User: What is the target?

Reply: It is an ABM domain-containing protein from Alphaproteobacteria, possibly just one domain of it.

User: The binder is a nanobody. Here are the sequences.

Target: MYARIAEFQSTSKVNCDMIIAFFQNVMIPRNIKNGQLSCEVYRVSETTGFVISSFKNKADATKVMKIMADELNEVKGNTKIKLIEGERIFRIDQ

Starting binder: DVQLVESGGGLVQPGGSLRLSCAASESISKIYFLAWYRQGPGEQRELVAVINGYRLAKYADSVKGRFTISRDNAKNMVYLLMSNLRPEDTAVYYCNRLDREPWGQGTQVTVSS

Co-folded model of the target and the binder:
Amino acid sequence: MYARIAEFQSTSKVNCDMIIAFFQNVMIPRNIKNGQLSCEVYRVSETTGFVISSFKNKADATKVMKIMADELNEVKGNTKIKLIEGERIFRIDQ
Amino acid sequence: DVQLVESGGGLVQPGGSLRLSCAASESISKIYFLAWYRQGPGEQRELVAVINGYRLAKYADSVKGRFTISRDNAKNMVYLLMSNLRPEDTAVYYCNRLDREPWGQGTQVTVSS
């Protein structure tokens, strides 16, 4: 199991709302169809949030990144994005 | 780079309406975000409205309910329909790809009391 966390900071509330809508309506549904297992979007403030994505392995995470590369470059034109990713080494559920 | 040319500005009375147009030099069908900005005298340029490739739109609170952004991919056009205009809407309006160079010359909208 492999995860990617994307922190985003947009320049305004309007832009942030549009970027979240673009994630939800365009990027995430396509990424799920192409090997992403799950996606959660979190709002932190009017202009900030983060996305948690999960994959079977690093190879699938890399494949999805390539598929969304052009769209991500459009988003980065007006939104700061920081990525961290890694292998799951522990899980416990209630 | 896609060049975007704004037009349709003018002088209107408060409460009036105006439609701005934005002509693109290339196909906009694959441009995911198109937006209108405005800049008043001595102010920073601010995002007014944005529309995505599926025609979902978002608006600044100051114009919500009064302005409508639209796009016509077949004609390579972006529009801003402005209604119930106020003196504080006076600005140069710009069409852009979400804060990307190059910027056009803009179109002046003046709402006089």
């Amino acid at each position: 199991m492999y995860a990617r966390i994307a922190e985003f900071q947009s320049t305004s509330k309007v832009n942030c709302d549009m970027i979240i809508a673009f994630f939800q309506n365009v990027m995430i549904p396509r990424n799920i169809k192409n090997g992403q297992l799950s996606c959660e979007v979190y709002r932190v403030s009017e202009t900030t949030g983060f996305v948690i994505s999960s994959f079977k392995n690093k190879a699938d995470a890399t494949k999805v990144m390539k598929i969304m590369a052009d769209e991500l470059n459009e988003v980065k034109g007006n939104t700061k994005i920081k990525l961290i990713e890694g292998e799951r080494i522990f899980r416990i559920d209630q | 780079d896609v060049q975007l040319v704004e037009s349709g500005g003018g002088l209107v009375q408060p409460g009036g309406s105006l439609r701005l147009s934005c002509a693109a030099s290339e196909s906009i069908s694959k441009i995911y975000f198109l937006a209108w900005y405005r800049q008043g005298p001595g102010e920073q340029r601010e995002l007014v409205a944005v529309i995505n490739g599926y025609r979902l739109a978002k608006y600044a609170d100051s114009v919500k309910g009064r302005f409508t952004i639209s796009r016509d991919n077949a004609k390579n056009m972006v529009y801003l329909l402005m209604s119930n205009l106020r003196p504080e809407d006076t600005a140069v309006y710009y069409c852009n790809r979400l804060d990307r160079e190059p910027w056009g010359q803009g179109t002046q909208v003046t709402v006089s009391s």

Where is the site?

Reply: It lies mainly on the target's helices, spanning Lys13 to Val26 and Asp70 to Asn78. Numbering is sequential along each chain, not an antibody scheme. All structures and binding effects here are computed, not measured. Each candidate carries binder mutations and is compared with the parent, the best design so far.

User: Does glycine in place of Leu56 strengthen the binder's hold?

Reply: No, predicted binding gets weaker. Leu56, in CDR2, rests against target Ala21. Glycine has no side chain to offer there, and no reliable pose emerges.

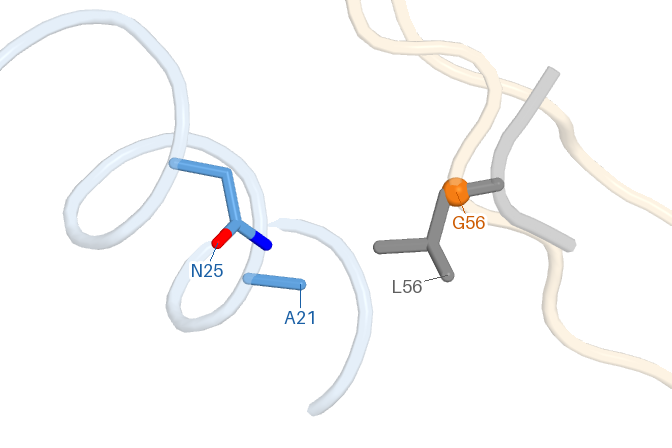
Glycine in place of Leu56 near target Ala21 and Asn25, with old side chains gray, new ones orange and target residues blue. Throughout, dashed lines are the polar contacts of just the one model drawn; only those that persist from model to model count as bonds in the text.

User: Do lysine in place of Arg97 and phenylalanine in place of Asp99 strengthen or weaken the complex?

Reply: They are predicted to weaken it. In CDR3, Arg97 forms a salt bridge with target Glu74, and Asp99 grazes target Gly77. The candidate's pose is uncertain, and either mutation could be responsible.

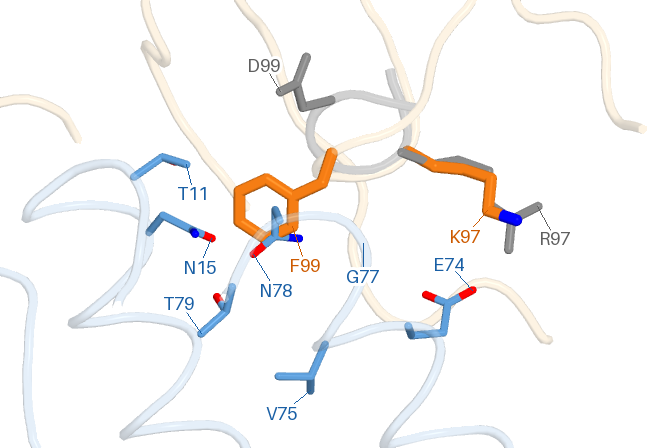
Lys97 and Phe99, laid onto the parent's pose, near target Glu74 and Gly77.

User: Might lysine in place of Arg100 be expected to bind more poorly?

Reply: Yes, poorer binding is expected. Arg100 also pairs with target Glu74. Lysine keeps the charge, yet no dependable pose results, so the cause is unclear.

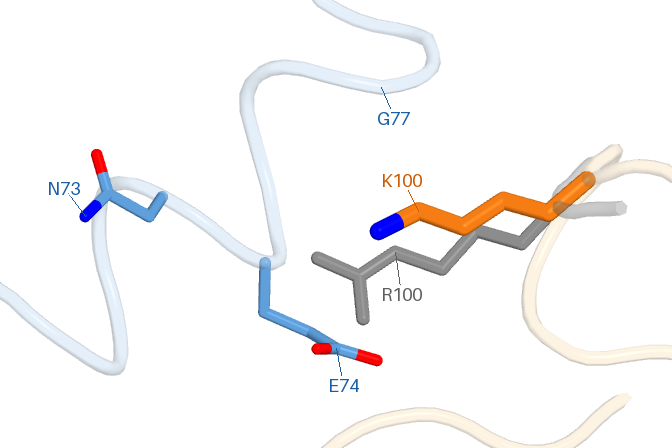
Lysine in place of Arg100 near target Glu74.

User: What do lysine in place of Tyr54 and tyrosine in place of Arg97 do?

Reply: They weaken predicted binding. Tyr54 leans on target Val26, and tyrosine cannot reproduce Arg97's salt bridge. Either change may matter, but the new pose is too uncertain to tell.

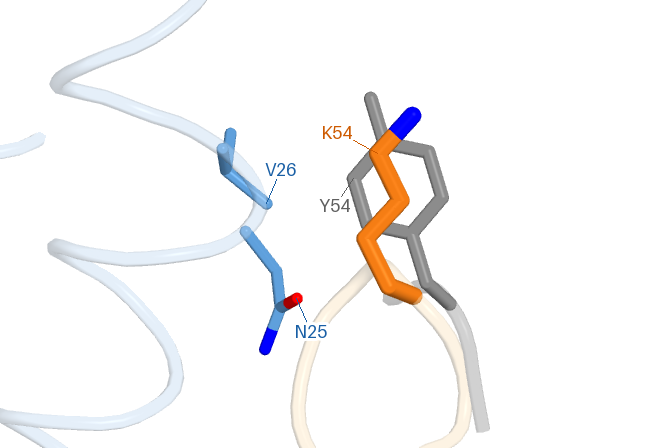
Lysine in place of Tyr54 near target Asn25 and Val26.

User: Tyrosine in place of Phe33: keep or toss?

Reply: Toss; modelled binding worsens. Phe33, in CDR1, nestles among target Met18, Ile19, Phe22 and Val75. The candidate has no trustworthy pose, but a hydroxyl probably suits that oily patch poorly.

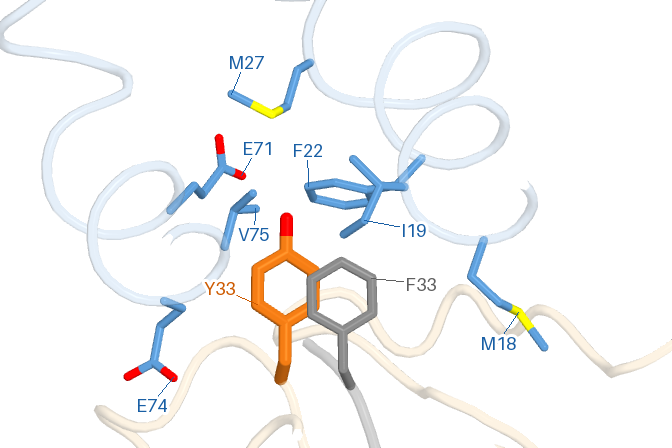
Tyrosine in place of Phe33 among target Met18, Ile19, Phe22 and Val75.

User: Do phenylalanine in place of Leu56 and valine in place of both Ala57 and Tyr59 leave binding unchanged?

Reply: No, predicted binding goes down, with no clear pose. Ala57 and Tyr59 only brush target Met18 and Val14, respectively. A ring may fit badly beside target Ala21, though nothing isolates that mutation.

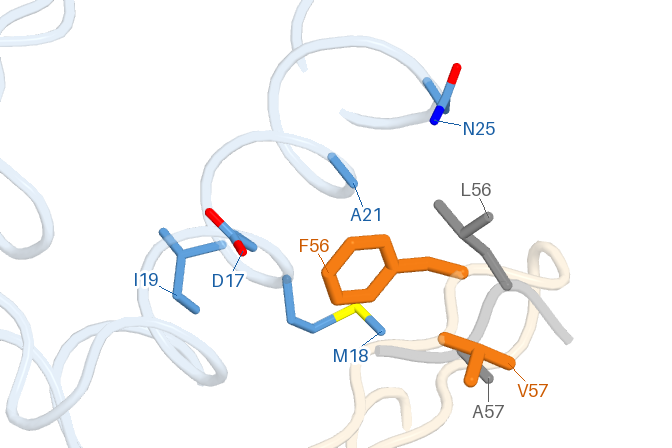
Phe56 and Val57, laid onto the parent's pose, near target Met18 and Ala21.

User: Do methionine in place of Asn52 and isoleucine in place of Leu56 strengthen the hold?

Reply: Yes, predicted binding strengthens greatly, and this becomes the parent. The pose shifts: position 52 trades target Met18 for Ala21 and Phe22, while position 56 moves from target Ala21 to Asn25. Binder Lys30 gains a salt bridge with target Asp70, and binder Tyr54 leaves target Val26. Methionine plausibly suits this nonpolar surface better than asparagine, but the mutations share the credit.

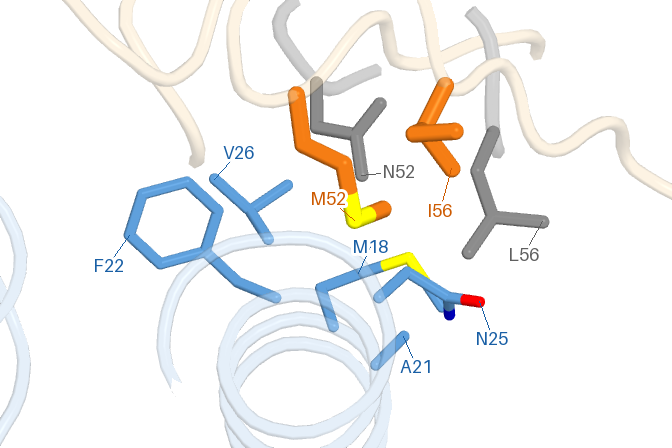
Met52 and Ile56 near target Ala21, Phe22 and Asn25.

User: Do glycine in place of Arg55 and asparagine in place of Asp99 strengthen or weaken the complex?

Reply: They weaken it in the prediction. Position 55 has no lasting target contact either way. Position 99 swaps a hydrogen bond to target Asn15 for one to the target's Gly77 backbone. The pose shifts, and binder Lys30 and Tyr32 lose target Asp70.

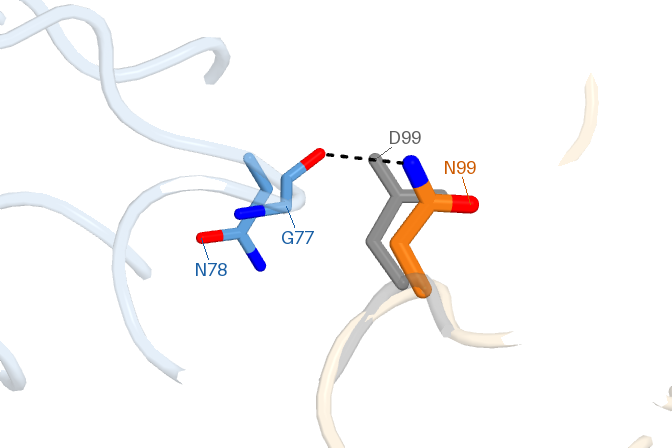
Asparagine in place of Asp99 near target Gly77 and Asn78, with the parent laid onto the new pose.

User: Might asparagine in place of Asp99 alone be expected to bind more poorly?

Reply: Yes, poorer binding is expected. The same hydrogen bond swap and loss of target Asp70 appear, so this mutation is enough to set back this parent.

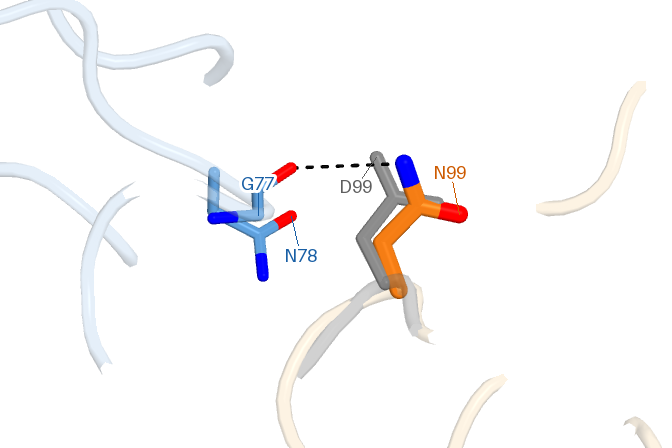
Asparagine in place of Asp99 near target Gly77 and Asn78, with the parent laid onto the new pose.

User: What do leucine in place of Ile31 and threonine in place of Lys58 do?

Reply: They weaken predicted binding. Position 31 still skims target Glu74, and position 58 adds target Asp17 to its Met18 contact. Threonine lacks a charge to complement that aspartate, and binder Lys30 loses its salt bridge, but neither is clearly the cause.

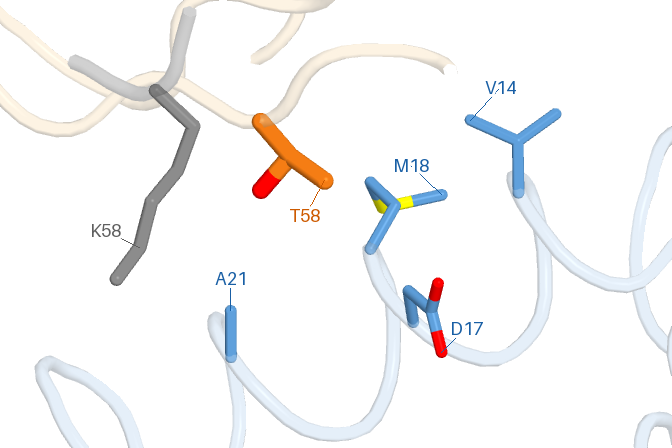
Threonine in place of Lys58 near target Asp17 and Met18.

User: Asparagine in place of Ile31, isoleucine in place of Phe33 and tyrosine in place of Lys58: keep or toss?

Reply: Toss; computed binding worsens. In a shifted pose, Asn31 reaches target Asp70, and Tyr58 moves from target Met18 to Ala21. Ile33 gains target Met18 but lacks the ring's contacts with target Ile19 and Val75, perhaps filling that patch less well.

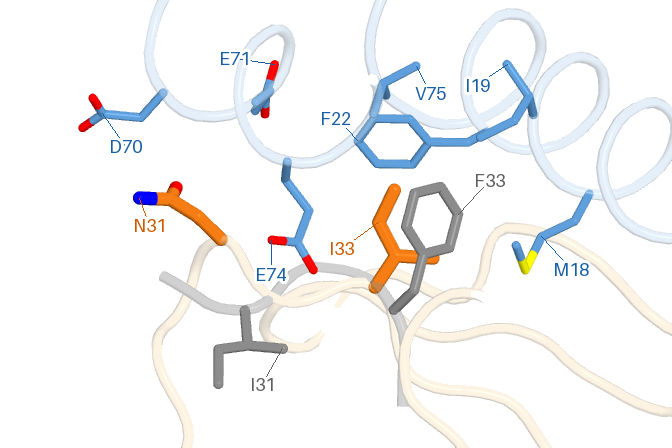
Asn31 and Ile33 near target Met18, Phe22, Asp70 and Glu74.

User: Do threonine in place of Met52 and asparagine in place of Asp99 leave binding unchanged?

Reply: No, predicted binding goes down. The pose shifts, and the shorter Thr52 touches target Met18 instead of Ala21 and Phe22, while Asn99 has no stable partner. Asn99 alone already hurts this parent, so threonine's share is unclear.

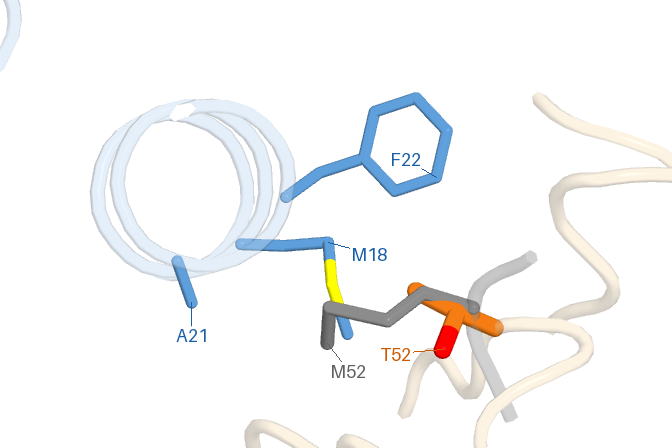
Threonine in place of Met52 near target Met18, Ala21 and Phe22.

User: Do histidine in place of Lys30 and leucine in place of Tyr32 strengthen the hold?

Reply: No, predicted binding stays roughly where it was, and the parent stays. His30 loses the salt bridge to target Asp70, and Leu32 keeps target Phe22 but loses Asp70, Glu71 and Glu74. New packing in the shifted pose, including binder Phe33 on target Met18, may compensate.

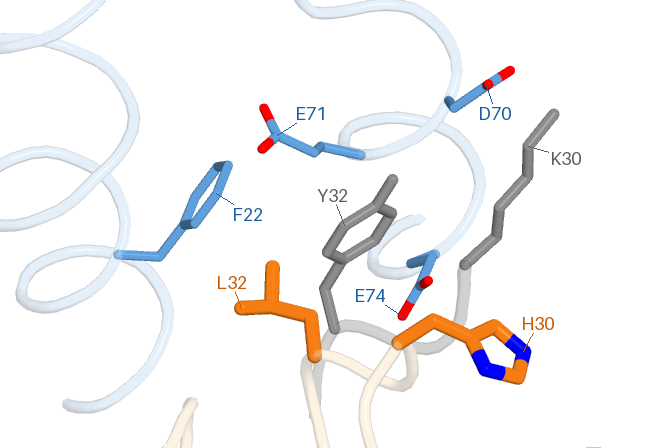
His30 and Leu32 near target Phe22, Asp70, Glu71 and Glu74.

User: Do glycine in place of both Tyr54 and Arg55, plus asparagine in place of Asp99, strengthen or weaken the complex?

Reply: They are predicted to strengthen it, making a new parent. Positions 54 and 55 have no lasting target contact before or after, and Asn99 gives up target Asn15 to graze Asn78. Only Gly54 distinguishes this from the earlier Gly55 and Asn99 candidate, so it tips the balance here. The contacts do not explain why; glycine may let CDR2 turn more easily.

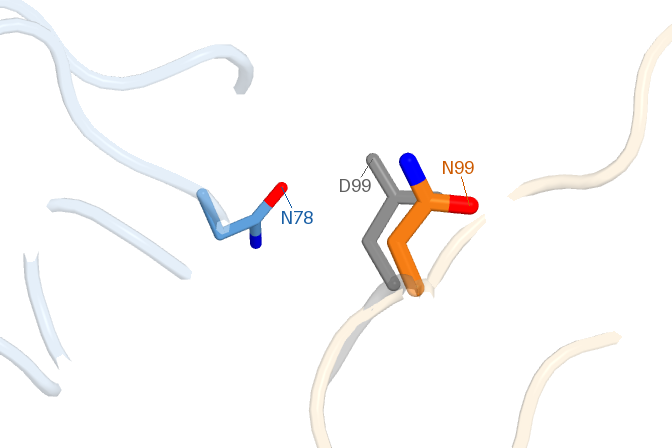
Asparagine in place of Asp99 near target Asn78, with the parent laid onto the new pose.

User: Might serine in place of Phe33 and phenylalanine in place of Met52 be expected to bind more poorly?

Reply: Yes, far poorer binding is expected, with no credible pose. In the parent, Phe33 covers target Met18, Phe22 and Val75, and Met52 meets target Phe22 and Val26. Serine probably leaves a gap, and a rigid ring at 52 may fit poorly.

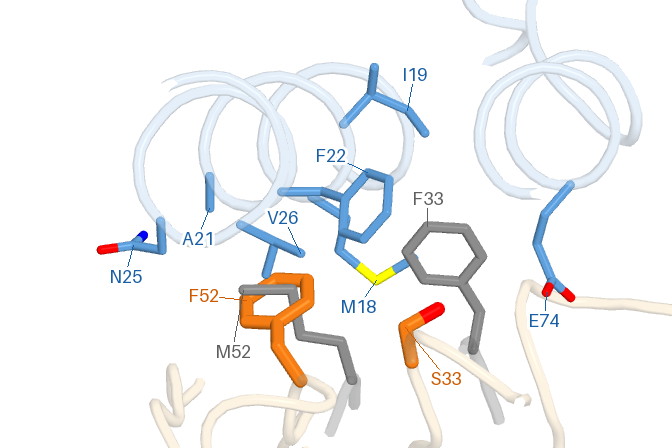
Ser33 and Phe52 near target Met18, Phe22 and Val26.

User: What does valine in place of Ile31 do?

Reply: It strengthens predicted binding and is carried forward. Neither side chain touches the target consistently, so the contacts offer no explanation.

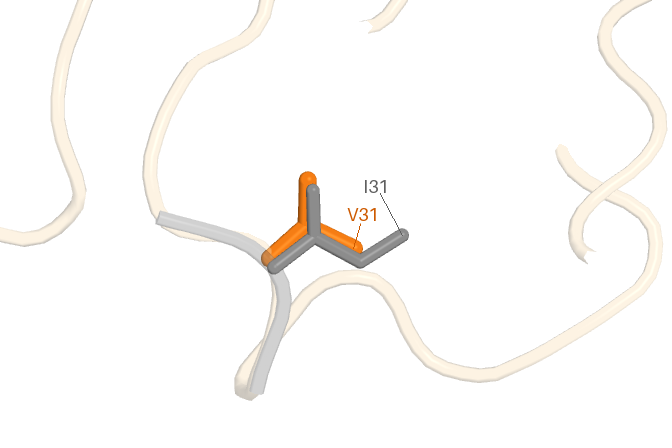
Valine in place of Ile31, with no target residue close enough to draw.

User: Threonine in place of Val50 and lysine in place of Arg100: keep or toss?

Reply: Keep both; modelled binding improves. Threonine, shaped like valine, still lies against target Met18, and Lys100 preserves the salt bridge to target Glu74. These unchanged contacts do not explain the gain. Lysine alone hurt the starting binder, so its effect may depend on context.

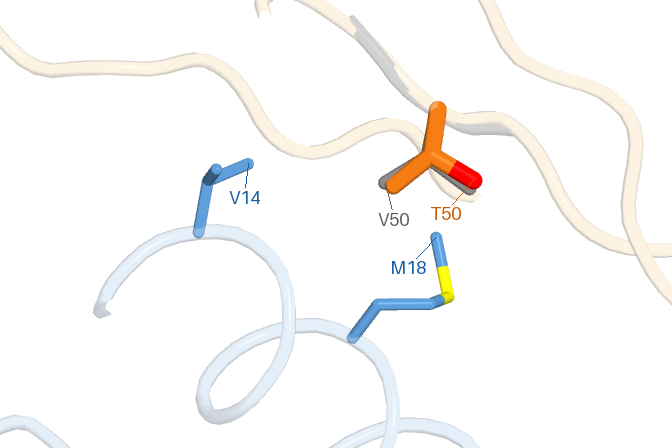
Threonine in place of Val50 near target Val14 and Met18.

User: Do methionine in place of Tyr59 and glutamate in place of Lys100 leave binding unchanged?

Reply: No, predicted binding falls sharply. Position 59 still just brushes target Val14, but Glu100 loses the salt bridge to target Glu74. Putting an acid near another acid is the likelier cause.

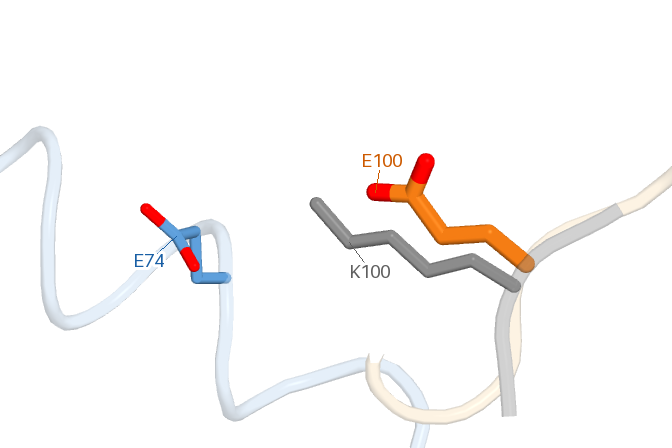
Glutamate in place of Lys100 near target Glu74.

User: Do phenylalanine in place of Tyr32, aspartate in place of Ile51 and asparagine in place of Tyr59 strengthen the hold?

Reply: No, predicted binding gets much weaker. Position 32 trades target Phe22 for Asp70, positions 51 and 59 lose their faint contacts, and binder Lys100 loses its salt bridge. Position 51 usually faces a nanobody's core, so a charge there may also disturb the fold.

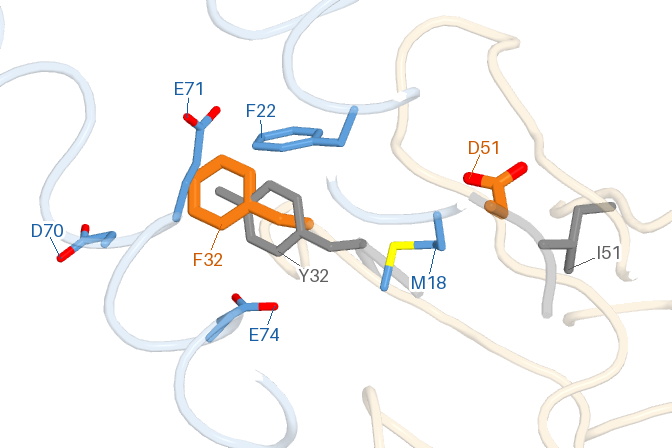
Phe32 and Asp51 near target Met18, Phe22, Asp70 and Glu74.

User: Which design is best overall?

Reply: The one carrying Val31, Thr50, Met52, Gly54, Gly55, Ile56, Asn99 and Lys100. It has a confidently modelled interface and is predicted to bind far better than the start.

Final binder: DVQLVESGGGLVQPGGSLRLSCAASESISKVYFLAWYRQGPGEQRELVATIMGGGIAKYADSVKGRFTISRDNAKNMVYLLMSNLRPEDTAVYYCNRLNKEPWGQGTQVTVSS

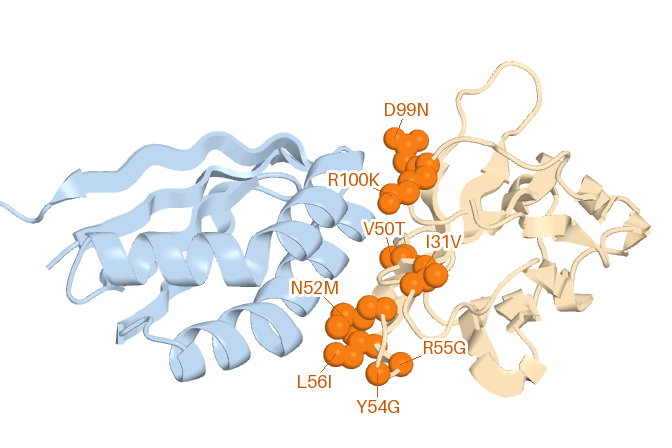
The final complex, with the target pale blue, the binder pale orange and mutated side chains as orange spheres.

User: What does this target want from a binder?

Reply: The predictions favor nonpolar cover for target Met18, Ile19 and Phe22, built on binder Phe33 and a flexible Met52, with branched Ile56 against target Asn25. Binder Tyr32, Leu47, Thr50 and Leu98 add surrounding packing, and glycines at 54 and 55 suit the loop when combined with Asn99.

At the edges, they favor complementary charges: a positive side chain at binder position 100 for target Glu74, binder Lys58 beside target Asp17, and binder Asp61 opposite target Lys13. The salt bridge to target Asp70 appears dispensable.

They disfavor replacing binder Phe33 or putting glycine at 56. On evidence from combined mutations, they also disfavor rings at 52 or 56 and acids at 51 or 100.